Engineer: The target is a spore germination protein from Paenibacillus terrae.

Target sequence: MSTSIEVNEASLRKEFDHCSDIVFRSFRLRDQTLLLLVYFDGMTRLQSVEDNILTPLLFSGLPQGIDRIQSLGEMFGREWLPLTDVKKDKSLKDLVHHILQGSLGILVEGEASALSVQ

Starting minibinder: QNPFGLPASEEPIYEKLVGSGNMNAIEKALDYAEKGELSEDEALKIVEAFIKRLKNNYGVSDAVAKKVRDYFSRKVKEYADALAQ

The two are predicted to dock like this:
Amino acid sequence: MSTSIEVNEASLRKEFDHCSDIVFRSFRLRDQTLLLLVYFDGMTRLQSVEDNILTPLLFSGLPQGIDRIQSLGEMFGREWLPLTDVKKDKSLKDLVHHILQGSLGILVEGEASALSVQ
Amino acid sequence: QNPFGLPASEEPIYEKLVGSGNMNAIEKALDYAEKGELSEDEALKIVEAFIKRLKNNYGVSDAVAKKVRDYFSRKVKEYADALAQ
Repeated sequence: MSTSIEVNEASLRKEFDHCSDIVFRSFRLRDQTLLLLVYFDGMTRLQSVEDNILTPLLFSGLPQGIDRIQSLGEMFGREWLPLTDVKKDKSLKDLVHHILQGSLGILVEGEASALSVQ
Repeated sequence: QNPFGLPASEEPIYEKLVGSGNMNAIEKALDYAEKGELSEDEALKIVEAFIKRLKNNYGVSDAVAKKVRDYFSRKVKEYADALAQ
């Protein structure tokens, strides 16, 4: 998959064309890093994507290190959402399949992999 | 047409789902399963996720959910069986 959210989003929007309950939500962290959340509305067990995903990211920022997607997954699985299943997606195909299974997809600008939560 | 066998009183639920495009995700999953690009286990998980969306977003009863689940689960198994031959 691309390191560009814009490129990946275009591909995801084409794949999910005519799926009316898919949500694409982007925002920027304090350091201006662009993130994209992709999920089907009504699928997550989380009370609110805002409370459980956005707020921790806005408060804590991205983890430091060589593999930021792997580190972010570990933070979600161990520190923020310890009862969730977290997977690293190396391809858009894997990400699409996980989103279809009800996972929340997370993309980070500049990263060629994504994170699937739950 | 009503592939789920829903009674006439529940036809509006089916028409709403089809007309709004909410069936596209499950239809994509079935296409992947038919082509062998999605395992039987993965496809059945997607069916369960779709049922959850029907209940959460459209208020589908357990009886309707069961009929929809039975239909898509049967299709997934038919595709898996065909690919095994």

Analyst: All structures and binding outcomes here are computed predictions, not measurements.

Engineer: What happens with the binder mutations p.Ala25Glu and p.Ala49Pro?

Analyst: Ala25, in helix 2, rests on target Phe40; Ala49, in helix 3, meets target Met43 and Gln101. The mutant ranks lower. Glu25 adds target Leu100, but Pro49 loses Met43. Proline may distort the helix, though neither mutation is isolated.

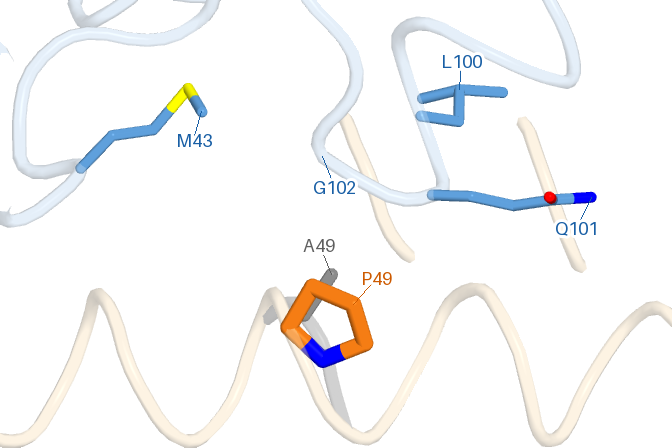
Binder p.Ala49Pro, with the old side chain gray and the new orange, beside target Met43 and Gln101 in blue. These views use one predicted model apiece and draw its polar contacts as dashes; the text goes by what most predictions agree on, which may be fewer bonds.

Engineer: And p.Ile46Val with p.Arg53Gln?

Analyst: In helix 3, Ile46 touches target Leu100 and Gln101, and Arg53 lies against target Phe40 and Met43. This pair ranks higher and becomes the working design. Val46 keeps the same partners, while Gln53 moves to target Gly42. The binder shifts, and its Asn24 gains hydrogen bonds to target Ser20 and Asp21, which may explain the improvement.

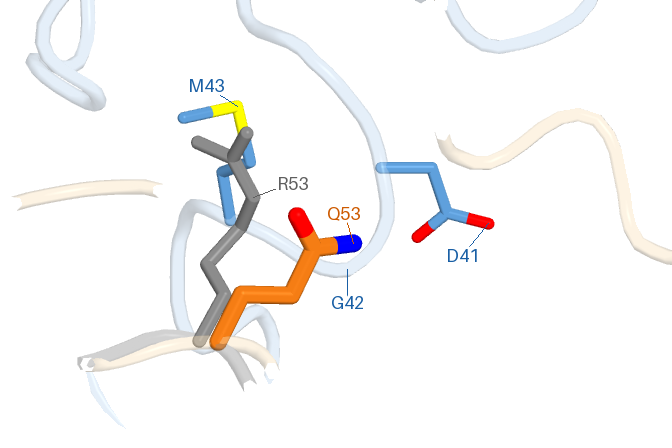
Binder p.Arg53Gln near target Gly42 and Met43, with the old binder overlaid on the new pose.

Engineer: What about p.Ala33Leu with p.Gln53Arg?

Analyst: Ala33, in helix 2, has no lasting target contact, and Gln53 touches target Gly42. The ranking hardly moves, so neither is kept. Leu33 finds no steady partner. Arg53 regains target Phe40 and Met43 and forms a salt bridge with Asp21, but binder Asn24 loses its new hydrogen bonds, perhaps cancelling the gain.

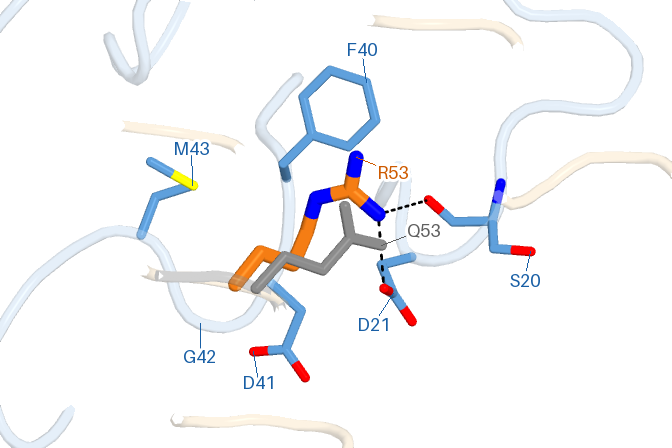
Binder p.Gln53Arg with target Asp21, Phe40 and Met43.

Engineer: How do p.Asn24Val and p.Ala25Glu fare?

Analyst: Asn24, in helix 2, bonds to target Ser20 and Asp21 and touches Cys19; Ala25 meets target Phe40 and Met43. The pair is computed to be neutral and is set aside. Val24 lies against target His18 and Cys19, and Glu25 against Phe40. Nonpolar contact may roughly compensate for the lost hydrogen bonds.

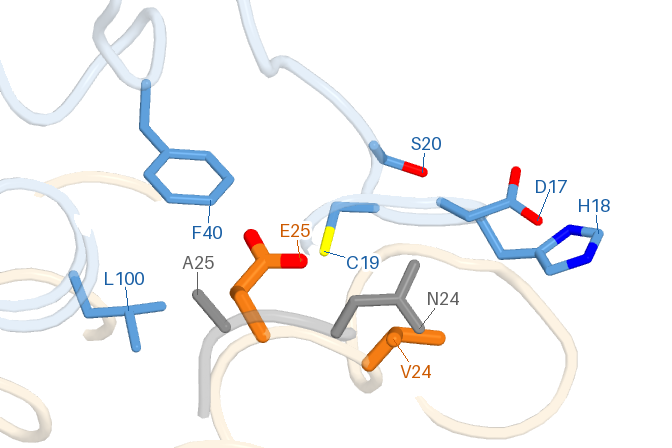
Binder p.Asn24Val and p.Ala25Glu with target His18, Cys19 and Phe40.

Engineer: And p.Lys28Ile with p.Glu42Ala?

Analyst: Lys28, in helix 2, hydrogen-bonds to the target's Glu15 backbone and lies along Phe16, Cys19 and Leu100. Glu42, in helix 3, grazes target His97 and Gln101. The mutant is predicted to be harmful. Both replacements make only faint contact, and binder Asn24 loses hydrogen bonds. Isoleucine, branched near the backbone, may fit this surface poorly.

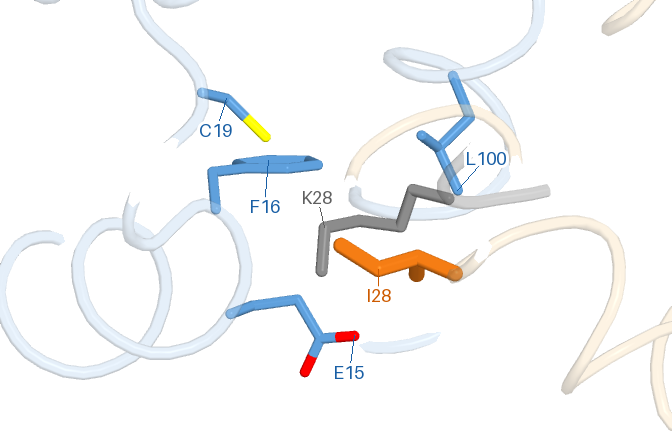
Binder p.Lys28Ile with target Glu15, Phe16, Cys19 and Leu100.

Engineer: What do p.Glu37Val and p.Ala49Gly do?

Analyst: Loop residue Glu37 bonds through its backbone to target His97, and Ala49 touches target Gln101. This mutant ranks far lower. Val37 only brushes target Lys93, and Gly49 has no stable contact. Glycine removes a methyl group and may also loosen helix 3.

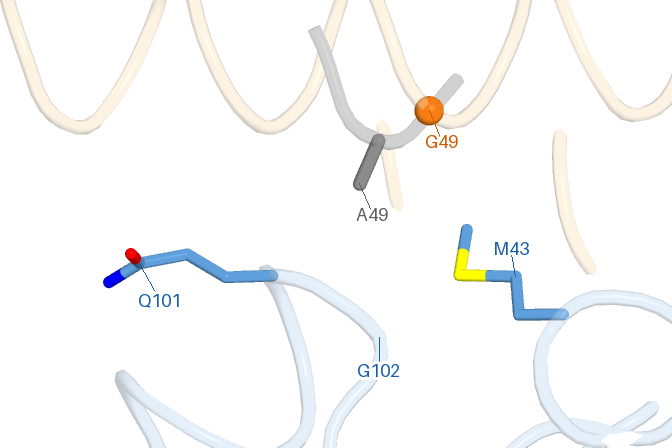
Binder p.Ala49Gly with target Met43, Gln101 and Gly102.

Engineer: What about p.Asn22Trp, p.Glu37Leu and p.Ala49Gly?

Analyst: Loop residue Asn22 skims target Asp21 and Asp41, while Glu37 and Ala49 meet target His97 and Gln101 respectively. The combination is computed to be strongly unfavorable. No reliable placement emerges, so contacts cannot explain it, although Gly49 is again a suspect.

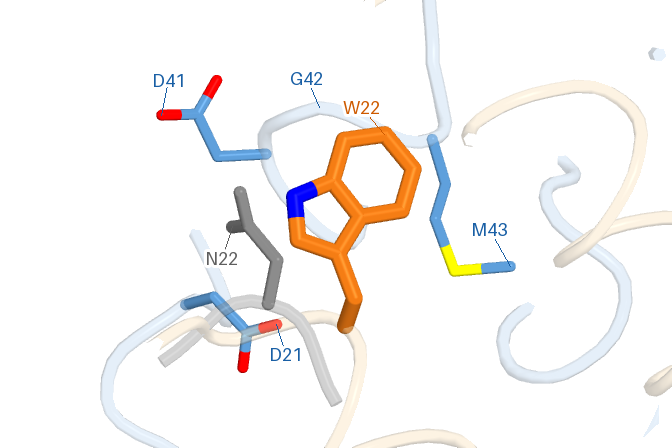
Binder p.Asn22Trp, overlaid on the earlier pose, near target Asp21 and Asp41.

Engineer: And p.Gly21Ala with p.Val46Leu?

Analyst: Gly21, in a loop, lightly touches target Ser20 and Asp21; Val46 sits against target Leu100 and Gln101. The mutant ranks much lower. Leu46 keeps those partners and Ala21 engages target Asp21, Phe40 and Met43, but the binder shifts and its Asn24 loses contacts. Extra bulk at either site may displace it.

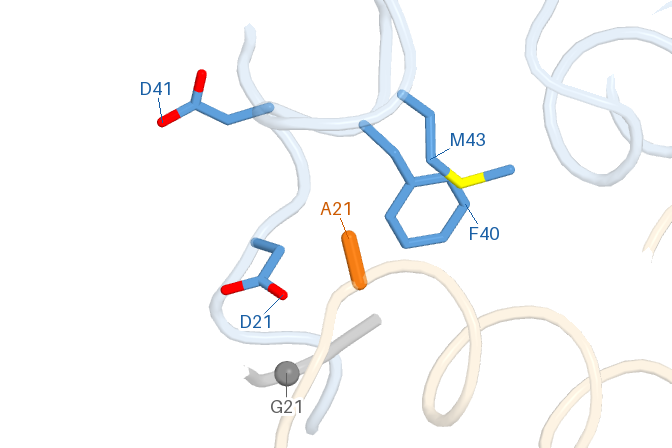
Binder p.Gly21Ala with target Asp21, Phe40 and Met43.

Engineer: How about p.Ala25Val, p.Tyr32Phe and p.Lys45Phe?

Analyst: Ala25 touches target Phe40 and Met43. Tyr32, in helix 2, bonds to target Glu15 and rests on Leu100, while Lys45, in helix 3, meets target Gln101. Together the mutations are predicted to be very harmful, leaving the binder's position uncertain. Phenylalanine lacks the hydroxyl for the Glu15 bond, one possible cause.

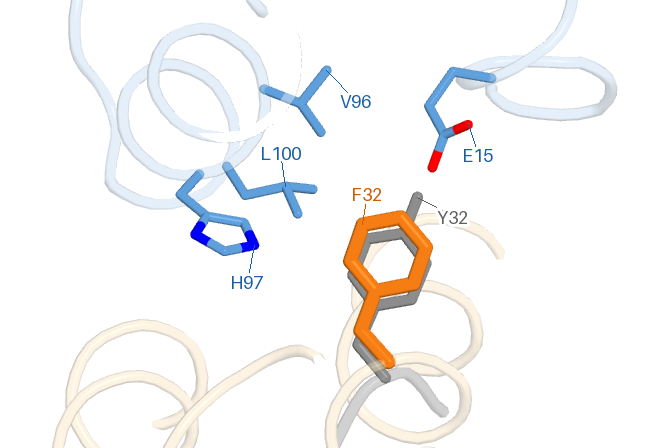
Binder p.Tyr32Phe with target Glu15, His97 and Leu100.

Engineer: What comes of p.Gly21Lys with p.Lys28Ser?

Analyst: Gly21 grazes target Ser20 and Asp21, and Lys28 spans target Glu15, Phe16, Cys19 and Leu100. The pair ranks far lower, with no dependable pose. Serine is probably too short to cover that span, and lysine may crowd the loop.

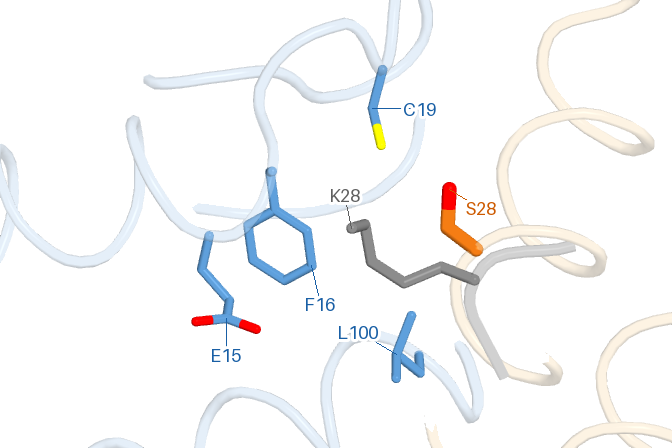
Binder p.Lys28Ser, overlaid on the earlier pose, near target Glu15, Phe16 and Leu100.

Engineer: And p.Ala25Val with p.Lys28Leu?

Analyst: Ala25 lies on target Phe40 and Met43, and Lys28 reaches across target Leu100 to the Glu15 backbone. These mutations are predicted to be harmless but no help, and are not kept. Val25 meets target Cys19 and Phe40; Leu28 covers target Phe16 and Leu100. Lysine's hydrogen bond therefore seems dispensable here if nonpolar packing survives.

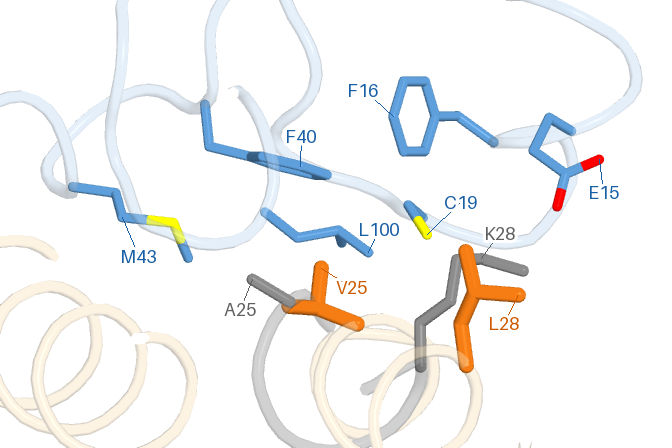
Binder p.Lys28Leu and p.Ala25Val with target Phe16, Cys19, Phe40 and Leu100.

Engineer: What about p.Lys28Gln, p.Lys45Pro and p.Ala49Gln?

Analyst: Lys28 bonds to the target's Glu15 backbone, while Lys45 and Ala49 both touch target Gln101. The mutant is computed to be highly unfavorable and cannot be placed with confidence. Proline may disrupt helix 3, or glutamine may overfill the space of Ala49.

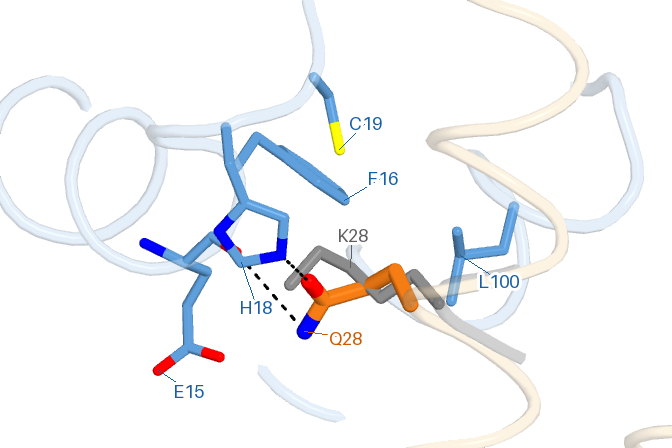
Binder p.Lys28Gln with target Glu15, Cys19 and Leu100.

Engineer: And p.Ile26Tyr with p.Val46Leu?

Analyst: Ile26, in helix 2, makes no consistent target contact; Val46 touches target Leu100 and Gln101. The pair ranks much lower, and its pose is unresolved. A second steep drop with Leu46 suggests a poor fit there, though Tyr26 could disturb the binder's own fold.

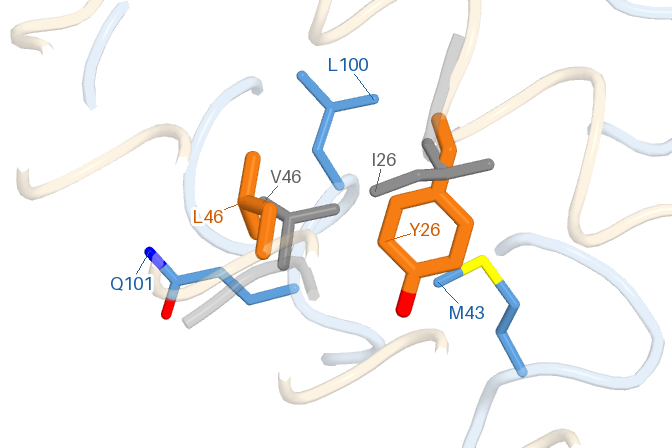
Binder p.Val46Leu and p.Ile26Tyr with target Met43, Leu100 and Gln101.

Engineer: How do p.Asn24Val, p.Ala25Glu and p.Gln53Arg fare?

Analyst: Asn24 contacts target Cys19, Ser20 and Asp21, Ala25 meets target Phe40 and Met43, and Gln53 touches target Gly42. The trio is computed to be favorable and joins Val46 in the working design. Val24 rests on target His18 and Cys19, and Glu25 on target Phe40 and Leu100. Arg53 covers target Phe40 and Met43 and forms a salt bridge with Asp21. The first two mutations were neutral together, so arginine appears helpful in this setting, perhaps because binder Asn24 no longer competes for Asp21.

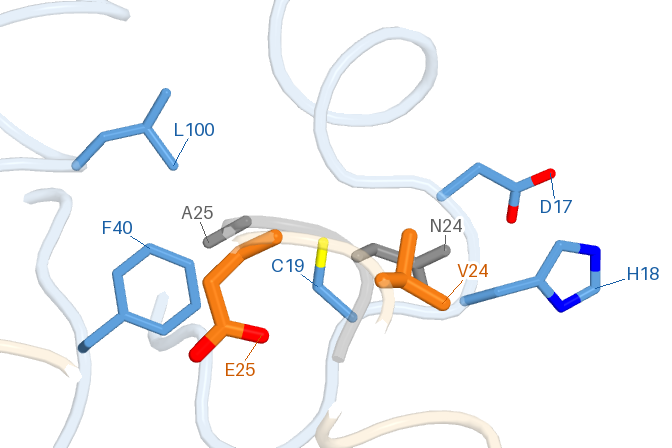
Binder p.Asn24Val and p.Ala25Glu with target His18, Cys19, Phe40 and Leu100.

Engineer: What about p.Gly21Leu with p.Val24Ser?

Analyst: Gly21 now shares a backbone-to-backbone hydrogen bond with target Ser20, and Val24 touches target His18 and Cys19. The mutant is predicted to be very harmful. Both replacements merely graze the target loop, and binder Asn22 loses its Ser20 bond. Glycine may permit a close approach that side chains hinder.

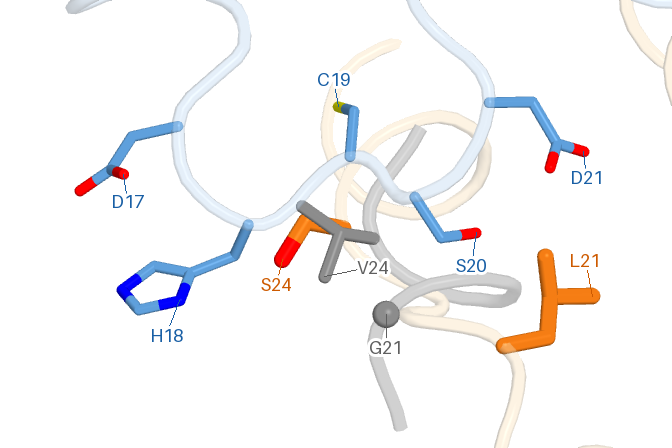
Binder p.Val24Ser and p.Gly21Leu with target His18, Cys19 and Ser20.

Engineer: And p.Val24Thr with p.Val46Ala?

Analyst: Val24 lies against target His18 and Cys19, and Val46 against target Leu100 and Gln101. The pair is predicted to be helpful, and both enter the working design. Thr24, shaped like valine but bearing a hydroxyl, keeps those contacts and bonds to the target's His18 backbone. Ala46 scarcely reaches its partners, yet binder Lys52 gains a bond to the target's Met43 backbone. A smaller residue may let helix 3 settle better, though either mutation could be responsible.

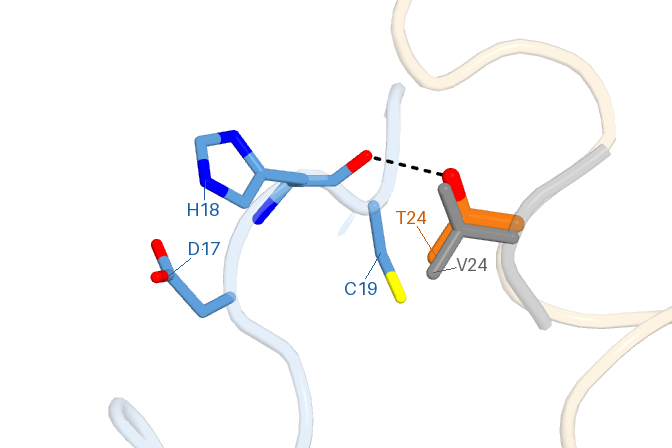
Binder p.Val24Thr with target Asp17, His18 and Cys19.

Engineer: What happens with p.Glu25Tyr and p.Glu37Gln?

Analyst: Glu25 lies across target Phe40, Met43 and Leu100, and Glu37 now forms a salt bridge with target Lys93. The mutant ranks far lower. Tyr25 keeps its partners and adds hydrogen bonds, while Gln37 bonds through its backbone to target His97. However, the salt bridge disappears, as do bonds from binder Gly21 and Asn22 to target Ser20. Those losses probably outweigh the gains.

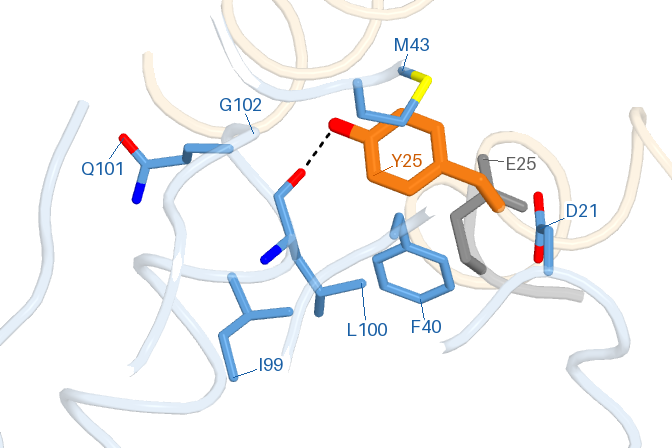
Binder p.Glu25Tyr with target Asp21, Phe40, Met43 and Leu100.

Engineer: Which design is best overall?

Analyst: The working design, carrying p.Asn24Thr, p.Ala25Glu and p.Ile46Ala relative to the start, with Arg53 restored. It ranks far higher than the starting binder, and its predicted interface is confident.

Its sequence: QNPFGLPASEEPIYEKLVGSGNMTEIEKALDYAEKGELSEDEALKAVEAFIKRLKNNYGVSDAVAKKVRDYFSRKVKEYADALAQ

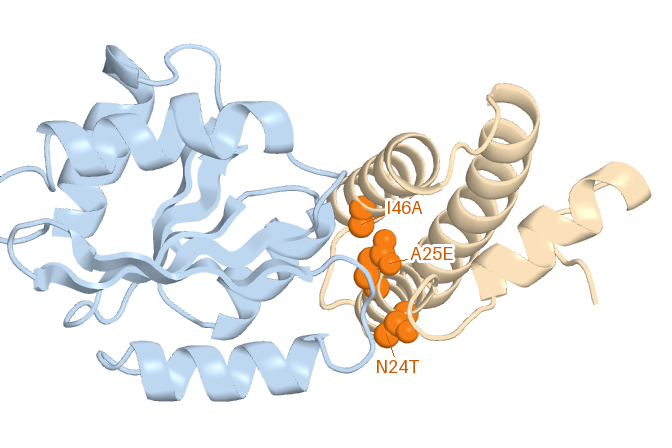
The final complex, with the target pale blue, the binder pale orange and side chains that differ from the start as orange spheres.

Engineer: So what does this target want from a binder?

Analyst: The predictions favor a close fit to the target loop from His18 to Asp21. The binder achieves it with glycine at 21, hydrogen-bonding asparagine at 22, and threonine at 24, which both packs and bonds. Binder Glu25 and Arg53 lay long side chains over target Phe40 and Met43, and the arginine pairs with target Asp21, also bonded by binder Asn57 and Tyr58. Binder Lys52 and Asn56 hold the target backbone at Met43 and Gly42.

Against the target's helices, the predictions favor lysine or possibly leucine at binder position 28, Tyr32 bonding to target Glu15, Glu37 near target Lys93, and alanine at binder positions 46 and 49, facing target Gln101.

They disfavor replacing binder Gly21, leucine at 46, proline or glycine in helix 3, and gaining contacts at the expense of the target loop. Because the mutations come in groups, these preferences for single positions remain inferences.